# Designing a minibinder against an Acetobacteraceae globin

Target globin: MANDITVITETLELVAERVGDPMPLVFQRLFREMPEVEALFVQDKDALVRGQMFQVTVESLLDFLGDRSYGASLIRIERMNHQGLGVDTQVFDRFYLILVDAFRDILGAEWTPETDAVWTRVVRELTGTV

Starting binder: RPISEEELEERMEEYRKLFKKYGIDVSEEEIEGIALFLLGAYIVPEEFLDSYVKSFKKASEIPEYKEVLREYVKRKKKFAEEYNR

Here is the predicted structure of the unmutated complex.
Amino acid sequence: MANDITVITETLELVAERVGDPMPLVFQRLFREMPEVEALFVQDKDALVRGQMFQVTVESLLDFLGDRSYGASLIRIERMNHQGLGVDTQVFDRFYLILVDAFRDILGAEWTPETDAVWTRVVRELTGTV
Amino acid sequence: RPISEEELEERMEEYRKLFKKYGIDVSEEEIEGIALFLLGAYIVPEEFLDSYVKSFKKASEIPEYKEVLREYVKRKKKFAEEYNR
């Protein structure tokens, strides 16, 4: 846990140093890999919803690694809400893997095997995926 | 970037209208958390709206739902205070 939060926060800081706001790159990858979900964002012309989704994801992750007061429960609630949008649980959970893949691409050689192991495990734990 | 007070109030109003239309009872404290957390419900494509509201109604029946929203709002307000210092 203590090592995990250090790796996660250092990753987030480094990503921000390299590209500033990584949210556009994450969603660009999402729509490339899963074009079927893009229709859900046709009314999000200013990317405000996409930005909020990204921010809630990061906030929930950091809460999970710290106080664990709401993050996992919020993700579970969001997963239930998204089923009403036609987004099944596997599609919903894949967003987190796409986020990890995007960060990996941004950091390249700076994305170490330790970073990869930590991010992969923490995302799995946070989402409760099988 | 932080949501402006105007953007937040606009979204709270859109969520009030949506939830009233579908008979979902939420407090003003809860609507703030919903607006900060669920920014996209008011712009959900119309063909998904009914099933989305049904899924939300099911999720809102989870015992910790209101507590999660209150904790999320508290954290956002604490962060905003630190940012403005």
């Amino acid at each position: 846990m203590a090592n995990d939060i250090t790796v996660i926060t250092e990753t987030l800081e480094l990503v921000a140093e390299r590209v500033g706001d990584p949210m556009p790159l994450v969603f660009q990858r999402l729509f490339r890999e899963m074009p079927e979900v893009e229709a859900l964002f046709v009314q999000d012309k200013d990317a405000l919803v996409r930005g909020q989704m990204f921010q809630v994801t990061v906030e929930s992750l950091l809460d999970f690694l710290g106080d664990r007061s709401y993050g996992a429960s919020l993700i579970r609630i969001e997963r239930m809400n998204h089923q009403g949008l036609g987004v099944d649980t596997q599609v919903f959970d894949r967003f987190y893997l796409i986020l990890v893949d995007a960060f990996r691409d941004i950091l390249g050689a700076e994305w170490t095997p330790e970073t990869d192991a930590v991010w992969t495990r923490v995302v799995r734990e946070l989402t409760g995926t099988v | 970037r932080p949501i402006s007070e105007e953007e937040l109030e606009e979204r709270m109003e859109e969520y009030r209208k949506l939830f009233k239309k579908y008979g979902i009872d939420v407090s003003e404290e809860e609507i703030e958390g919903i607006a900060l957390f669920l920014l996209g419900a008011y712009i959900v494509p119309e063909e998904f709206l009914d099933s989305y509201v049904k899924s939300f109604k099911k999720a809102s029946e989870i015992p910790e739902y209101k507590e999660v929203l209150r904790e999320y709002v508290k954290r956002k307000k604490k962060f905003a205070e630190e940012y403005n210092r």

All structures and binding outcomes here are computed predictions, not laboratory measurements.

## Binder helices 3 and 4 and the preceding loop

Step 1. How does the starting binder respond to p.Pro45Phe + p.Tyr65Glu?

Result: It ranks lower, so the start remains the incumbent. A loop proline becomes aromatic and a helix 4 tyrosine becomes acidic, but neither design docks reliably enough for contacts to explain the loss.

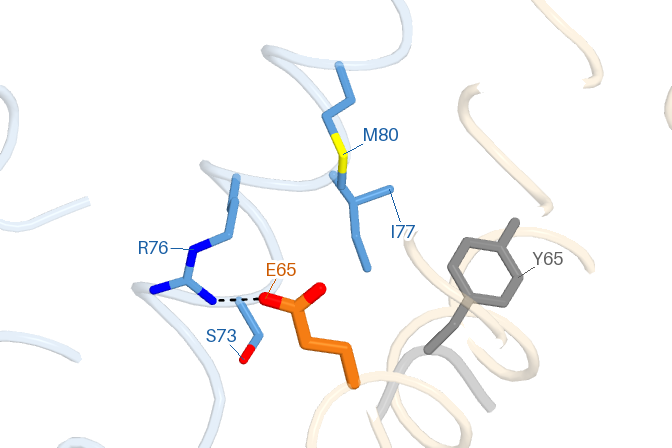
Binder p.Tyr65Glu near target Ser73, Arg76, Ile77 and Met80, with the old side chain gray, the new orange and target residues blue. Each close-up shows one of several predicted models, with close polar atoms joined by dashes; the text counts only contacts that most of the models share.

Step 2. What about p.Phe48Leu + p.Phe56Tyr in helix 3?

Result: The ranking is essentially unchanged, and the incumbent stays. Removing one ring and adding a hydroxyl to another leaves the binder's placement uncertain.

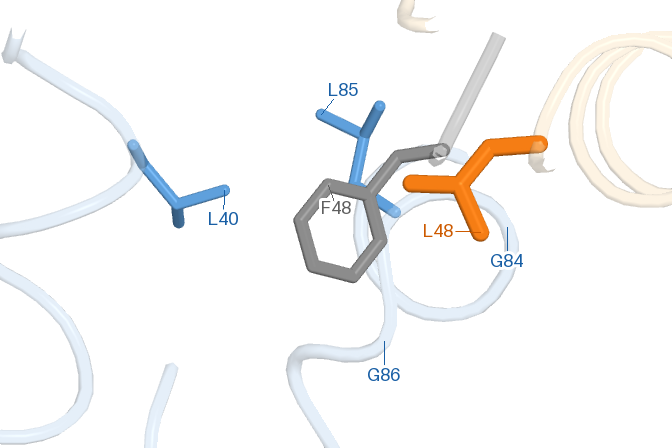
Binder p.Phe48Leu near target Leu40, Leu85 and Gly86.

Step 3. How does p.Phe48Leu + p.Ser55Asp compare?

Result: A predicted loss, so neither is kept. Leu48 also appeared in the neutral step 2, which casts suspicion on aspartate, a poor helix former, but no dependable contacts support that inference.

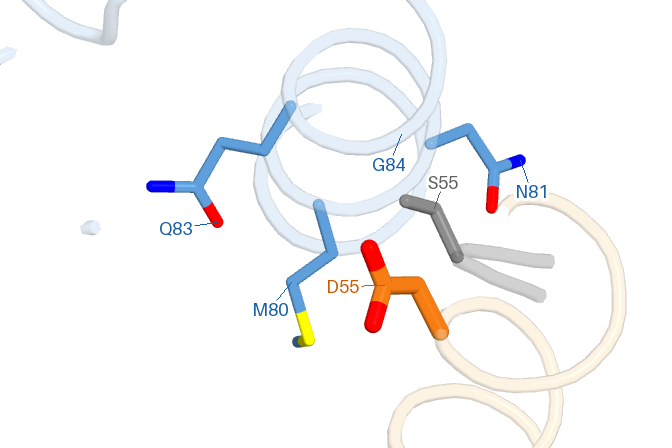
Binder p.Ser55Asp near target Met80, Asn81 and Gly84.

## The surface around target Leu74 and Ile77

Step 4. What follows from p.Tyr72Ile + p.Phe79Leu in helix 4?

Result: The design is more likely to bind, by the model, and becomes the incumbent. A credible complex emerges, with binder Ile72 against target Leu74 and binder Leu79 lacking a consistent partner. Smaller aliphatic side chains may seat the helix better than rings, though either substitution could be responsible.

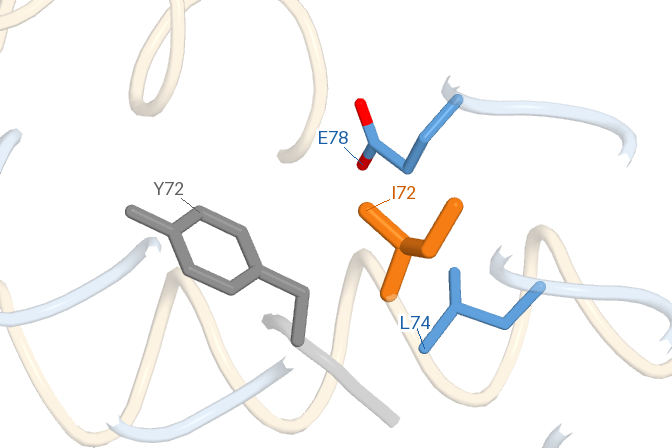
Binder p.Tyr72Ile near target Leu74 and Glu78, with the earlier binder superimposed on the variant's pose.

Step 5. How does p.Ala41Met + p.Ile43Pro + p.Ala59Met fare?

Result: It ranks far lower and is discarded. Previously, binder Ile43 touched target Gln43, binder Ala59 touched target Met80, and binder Ala41 had no regular partner. The variant cannot be placed with confidence, perhaps because the methionines crowd spaces suited to alanine.

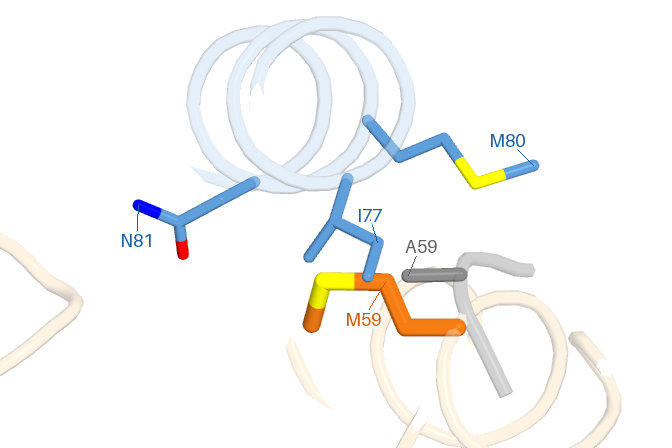
Binder p.Ala59Met near target Ile77, Met80 and Asn81.

Step 6. What does p.Ile43Pro + p.Lys76Gln do?

Result: It ranks about level, leaving the incumbent in place. The loop proline meets target Gln43 as isoleucine did. Binder position 76 loses its contact with target Gln52, while binder Glu7 gains one with target Leu48.

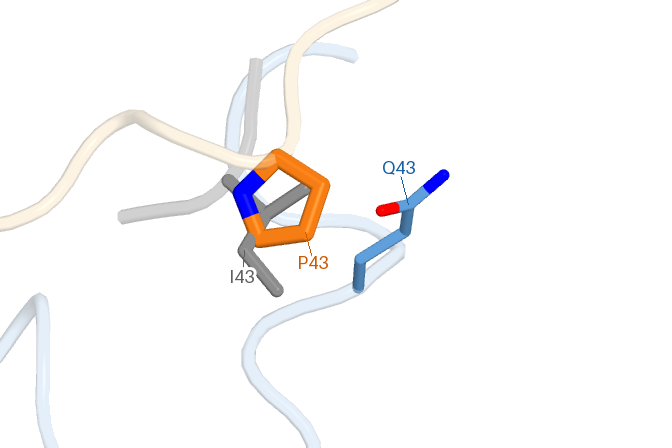
Binder p.Ile43Pro beside target Gln43.

Step 7. And p.Ile43Pro + p.Tyr65Asp?

Result: A predicted gain, and both carry forward. Binder Pro43 still meets target Gln43. Binder Asp65 retains tyrosine's contact with target Ile77, adding a hydrogen bond to target Ser73 and a salt bridge to target Arg76. Charge pairing plausibly helps, but the whole binder also shifts: its Tyr42 reaches target Leu40, its Leu69 and Ile72 reach target Ile77, and its Ala59 and Ile62 leave target Met80.

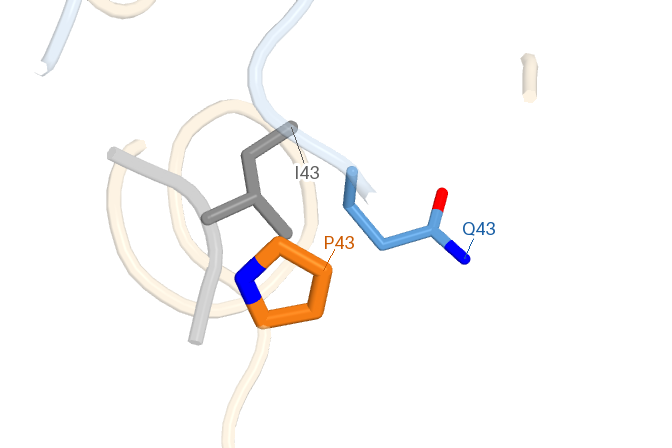
Binder p.Ile43Pro beside target Gln43.

Step 8. What happens with p.Phe56Met + p.Val68Thr?

Result: The variant is far less likely to bind, by the model, and is dropped. Binder Phe56 only grazed target Asn81, whereas binder Val68 nestled against target Ser73, Leu74 and Ile77. Reliable docking disappears. Threonine's hydroxyl may suit that largely nonpolar patch poorly, although its effect is not isolated.

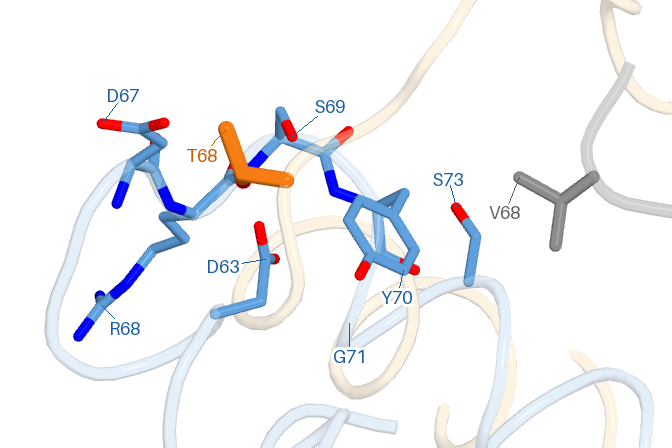
Binder p.Val68Thr near target Tyr70, Gly71 and Ser73, with the variant superimposed on the earlier design's pose.

Step 9. Where does p.Leu69Phe + p.Ile72Leu rank?

Result: Lower, so the incumbent stands. Binder Phe69 only brushes target Ile77, where leucine sat snugly, while binder Leu72 keeps isoleucine's contacts with target Leu74, Ile77 and Glu78. A poorly fitting ring is one possible explanation.

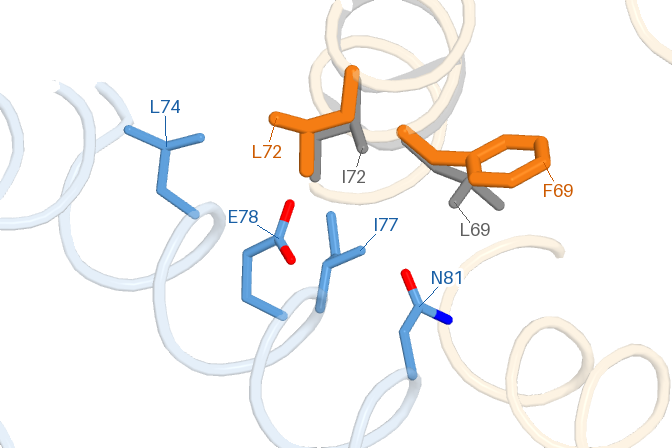
Binder p.Leu69Phe + p.Ile72Leu near target Leu74, Ile77, Glu78 and Asn81.

Step 10. What is the effect of p.Pro43Asn + p.Ile72Thr?

Result: No appreciable predicted change, and neither is adopted. Binder position 43 trades target Gln43 for Val42, and the smaller, more polar Thr72 scarcely reaches isoleucine's former partners. New contacts elsewhere, including binder Ile62 against target Met80, may compensate.

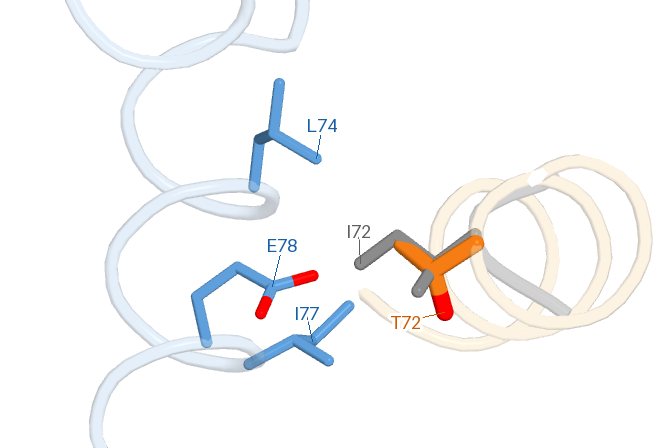
Binder p.Ile72Thr near target Leu74, Ile77 and Glu78.

## Around target Gln43, Leu48 and Leu85

Step 11. What comes of p.Gly40Val + p.Asp50Glu, in helices 2 and 3?

Result: The pair ranks higher and joins the incumbent. Neither position had a steady partner, and now binder Val40 merely skims target Gln43. The benefit may be indirect: binder Phe37 gains contact with target Val49, and binder Tyr42 now rests against and hydrogen-bonds to target His82.

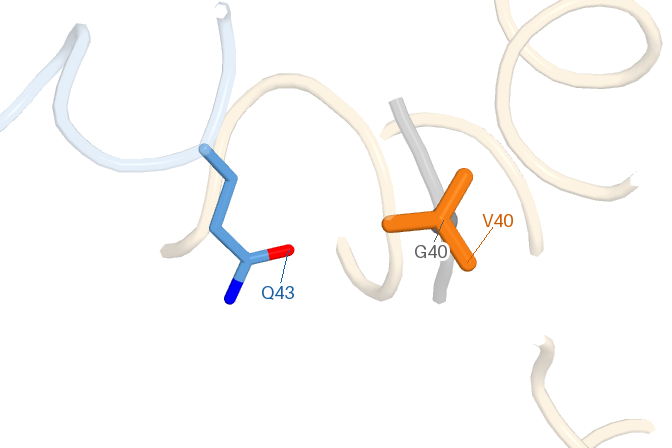
Binder p.Gly40Val beside target Gln43.

Step 12. How does p.Phe48Arg + p.Asp65Glu + p.Glu82Ala perform?

Result: It brings a predicted gain, and all three are retained. Binder Arg48 covers target Leu85 and Gly86 as phenylalanine did. Binder Glu65 keeps the salt bridge to target Arg76, though here without the hydrogen bond to target Ser73. Binder position 82 largely withdraws from target Leu48, while neighbouring Tyr83 gains a hydrogen bond to the backbone of target Lys45. No single substitution can take the credit.

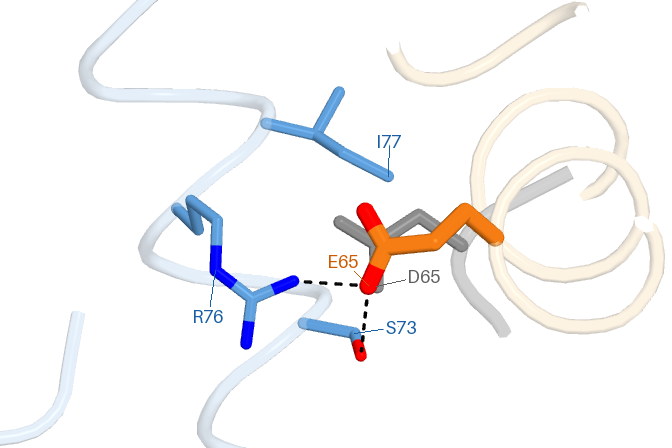
Binder p.Asp65Glu near target Ser73, Arg76 and Ile77.

Step 13. What does p.Leu38Lys + p.Leu79Ile change?

Result: By the model, binding becomes more likely, making this the incumbent. Binder Ile79 keeps leucine's contacts with target Leu48, Val49 and Gln52, and position 38 remains peripheral. The gain may reflect new hydrogen bonds from the binder's backbone, linking its Leu39 to target Gln43 and its Ser55 to target Asn81, despite some lost packing.

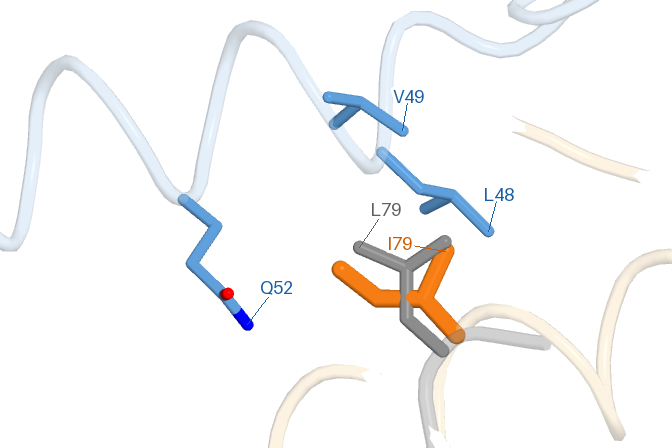
Binder p.Leu79Ile near target Leu48, Val49 and Gln52.

## The target helix from Met80 to Leu85

Step 14. How does helix 3 respond to p.Tyr52Arg + p.Ser55Tyr?

Result: A large predicted loss rules the pair out. Binder Arg52 hydrogen-bonds to target Asn81 but lacks tyrosine's packing against target Leu85 and its backbone bond to target Gly84. Binder Tyr55 exchanges serine's hydrogen bonds to target Asn81 for contacts with target Met80, Gln83 and Gly84. Binder Ser51 also releases target Gly84, suggesting that a close polar fit is disrupted.

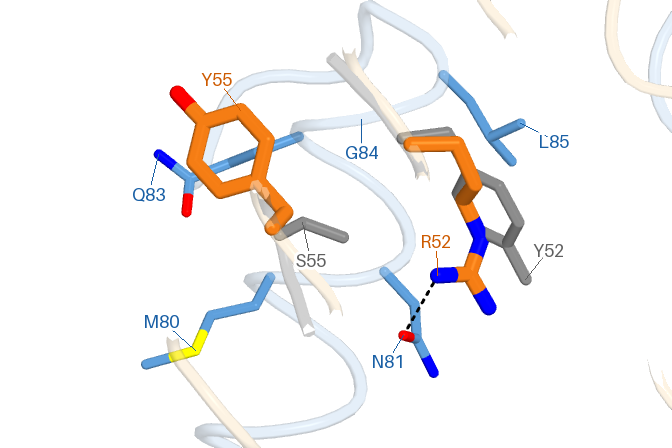
Binder p.Tyr52Arg + p.Ser55Tyr near target Met80, Asn81, Gly84 and Leu85.

Step 15. What about p.Tyr42Phe + p.Leu69Lys?

Result: This ranks far lower and is rejected. Binder Phe42 still lies against target Leu40, Phe41 and Val49 but, lacking the hydroxyl, loses target His82. Binder Lys69 hardly engages target Ile77, leucine's nonpolar partner. Either loss could matter.

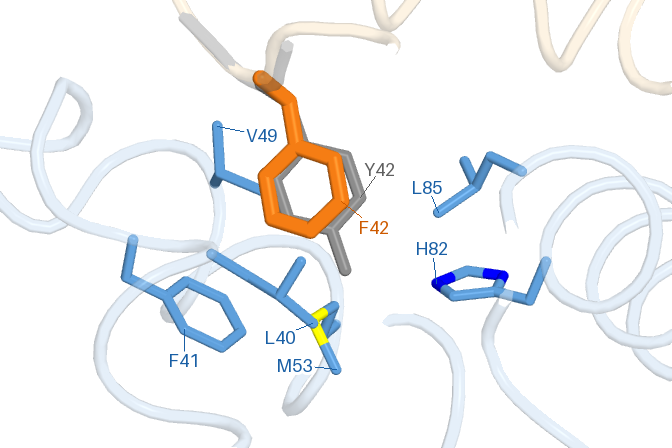
Binder p.Tyr42Phe near target Leu40, Phe41, Val49 and His82.

Step 16. How does p.Val44Arg + p.Lys58Glu fare?

Result: It is less likely to bind, by the model, so the incumbent holds. Binder position 58 touches target Met80 with either charge. Binder Arg44 gives up valine's contact with target Leu85, and binder Tyr42 loses target Leu40 and Phe41, pointing tentatively to a disturbed loop.

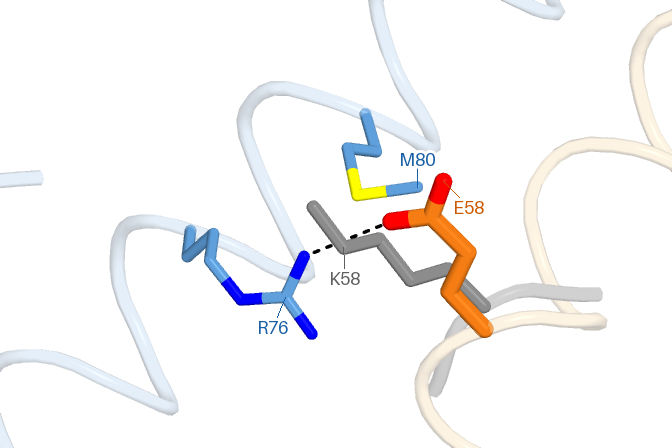
Binder p.Lys58Glu near target Arg76 and Met80.

## The whole interface

The best design comes from step 13. It ranks far higher than the start and has a confidently predicted interface.

Final binder: RPISEEELEERMEEYRKLFKKYGIDVSEEEIEGIALFKLVAYPVPEERLESYVKSFKKASEIPEEKEVLREIVKRKKKIAEAYNR

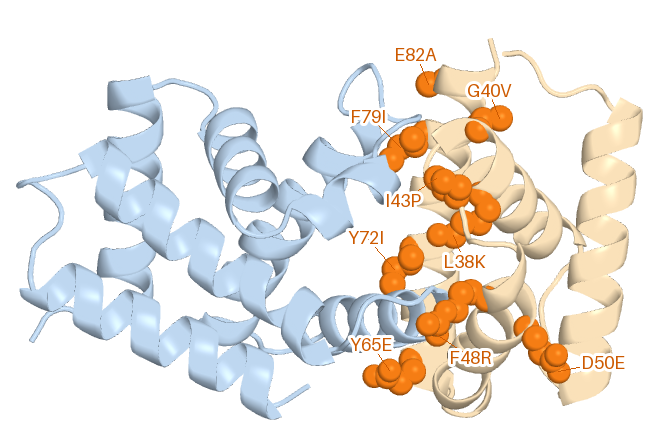
The final complex, with the target pale blue, the binder pale orange and side chains that differ from the start as orange spheres.

On binder helix 4, the predictions favor aliphatic Val68, Leu69 and Ile72 against the target's Leu74 and Ile77 patch, and Ile79 against target Leu48 and Val49. They also favor an acid at binder position 65, pairing with target Arg76 and, in the final model, hydrogen-bonding to target Ser73. Binder Arg75 and Lys76 form salt bridges with target Glu59 and Glu78 respectively, while binder Tyr83 hydrogen-bonds along target Asp44 to Leu48, although positions 75 and 83 are never varied.

Elsewhere, the favored binder keeps Tyr42 for ring packing and its bond to target His82, nonpolar Val44 and aromatic Tyr52 against target Leu85, and small, polar Ser51 and Ser55 beside target Gly84 and Asn81.

Because substitutions come in groups, the cautions are inferences: avoid bulk at binder positions 41, 55 and 59, acid at 55, polarity at 68, a ring or charge at 69, arginine at 44 or 52, and loss of the Tyr42 hydroxyl.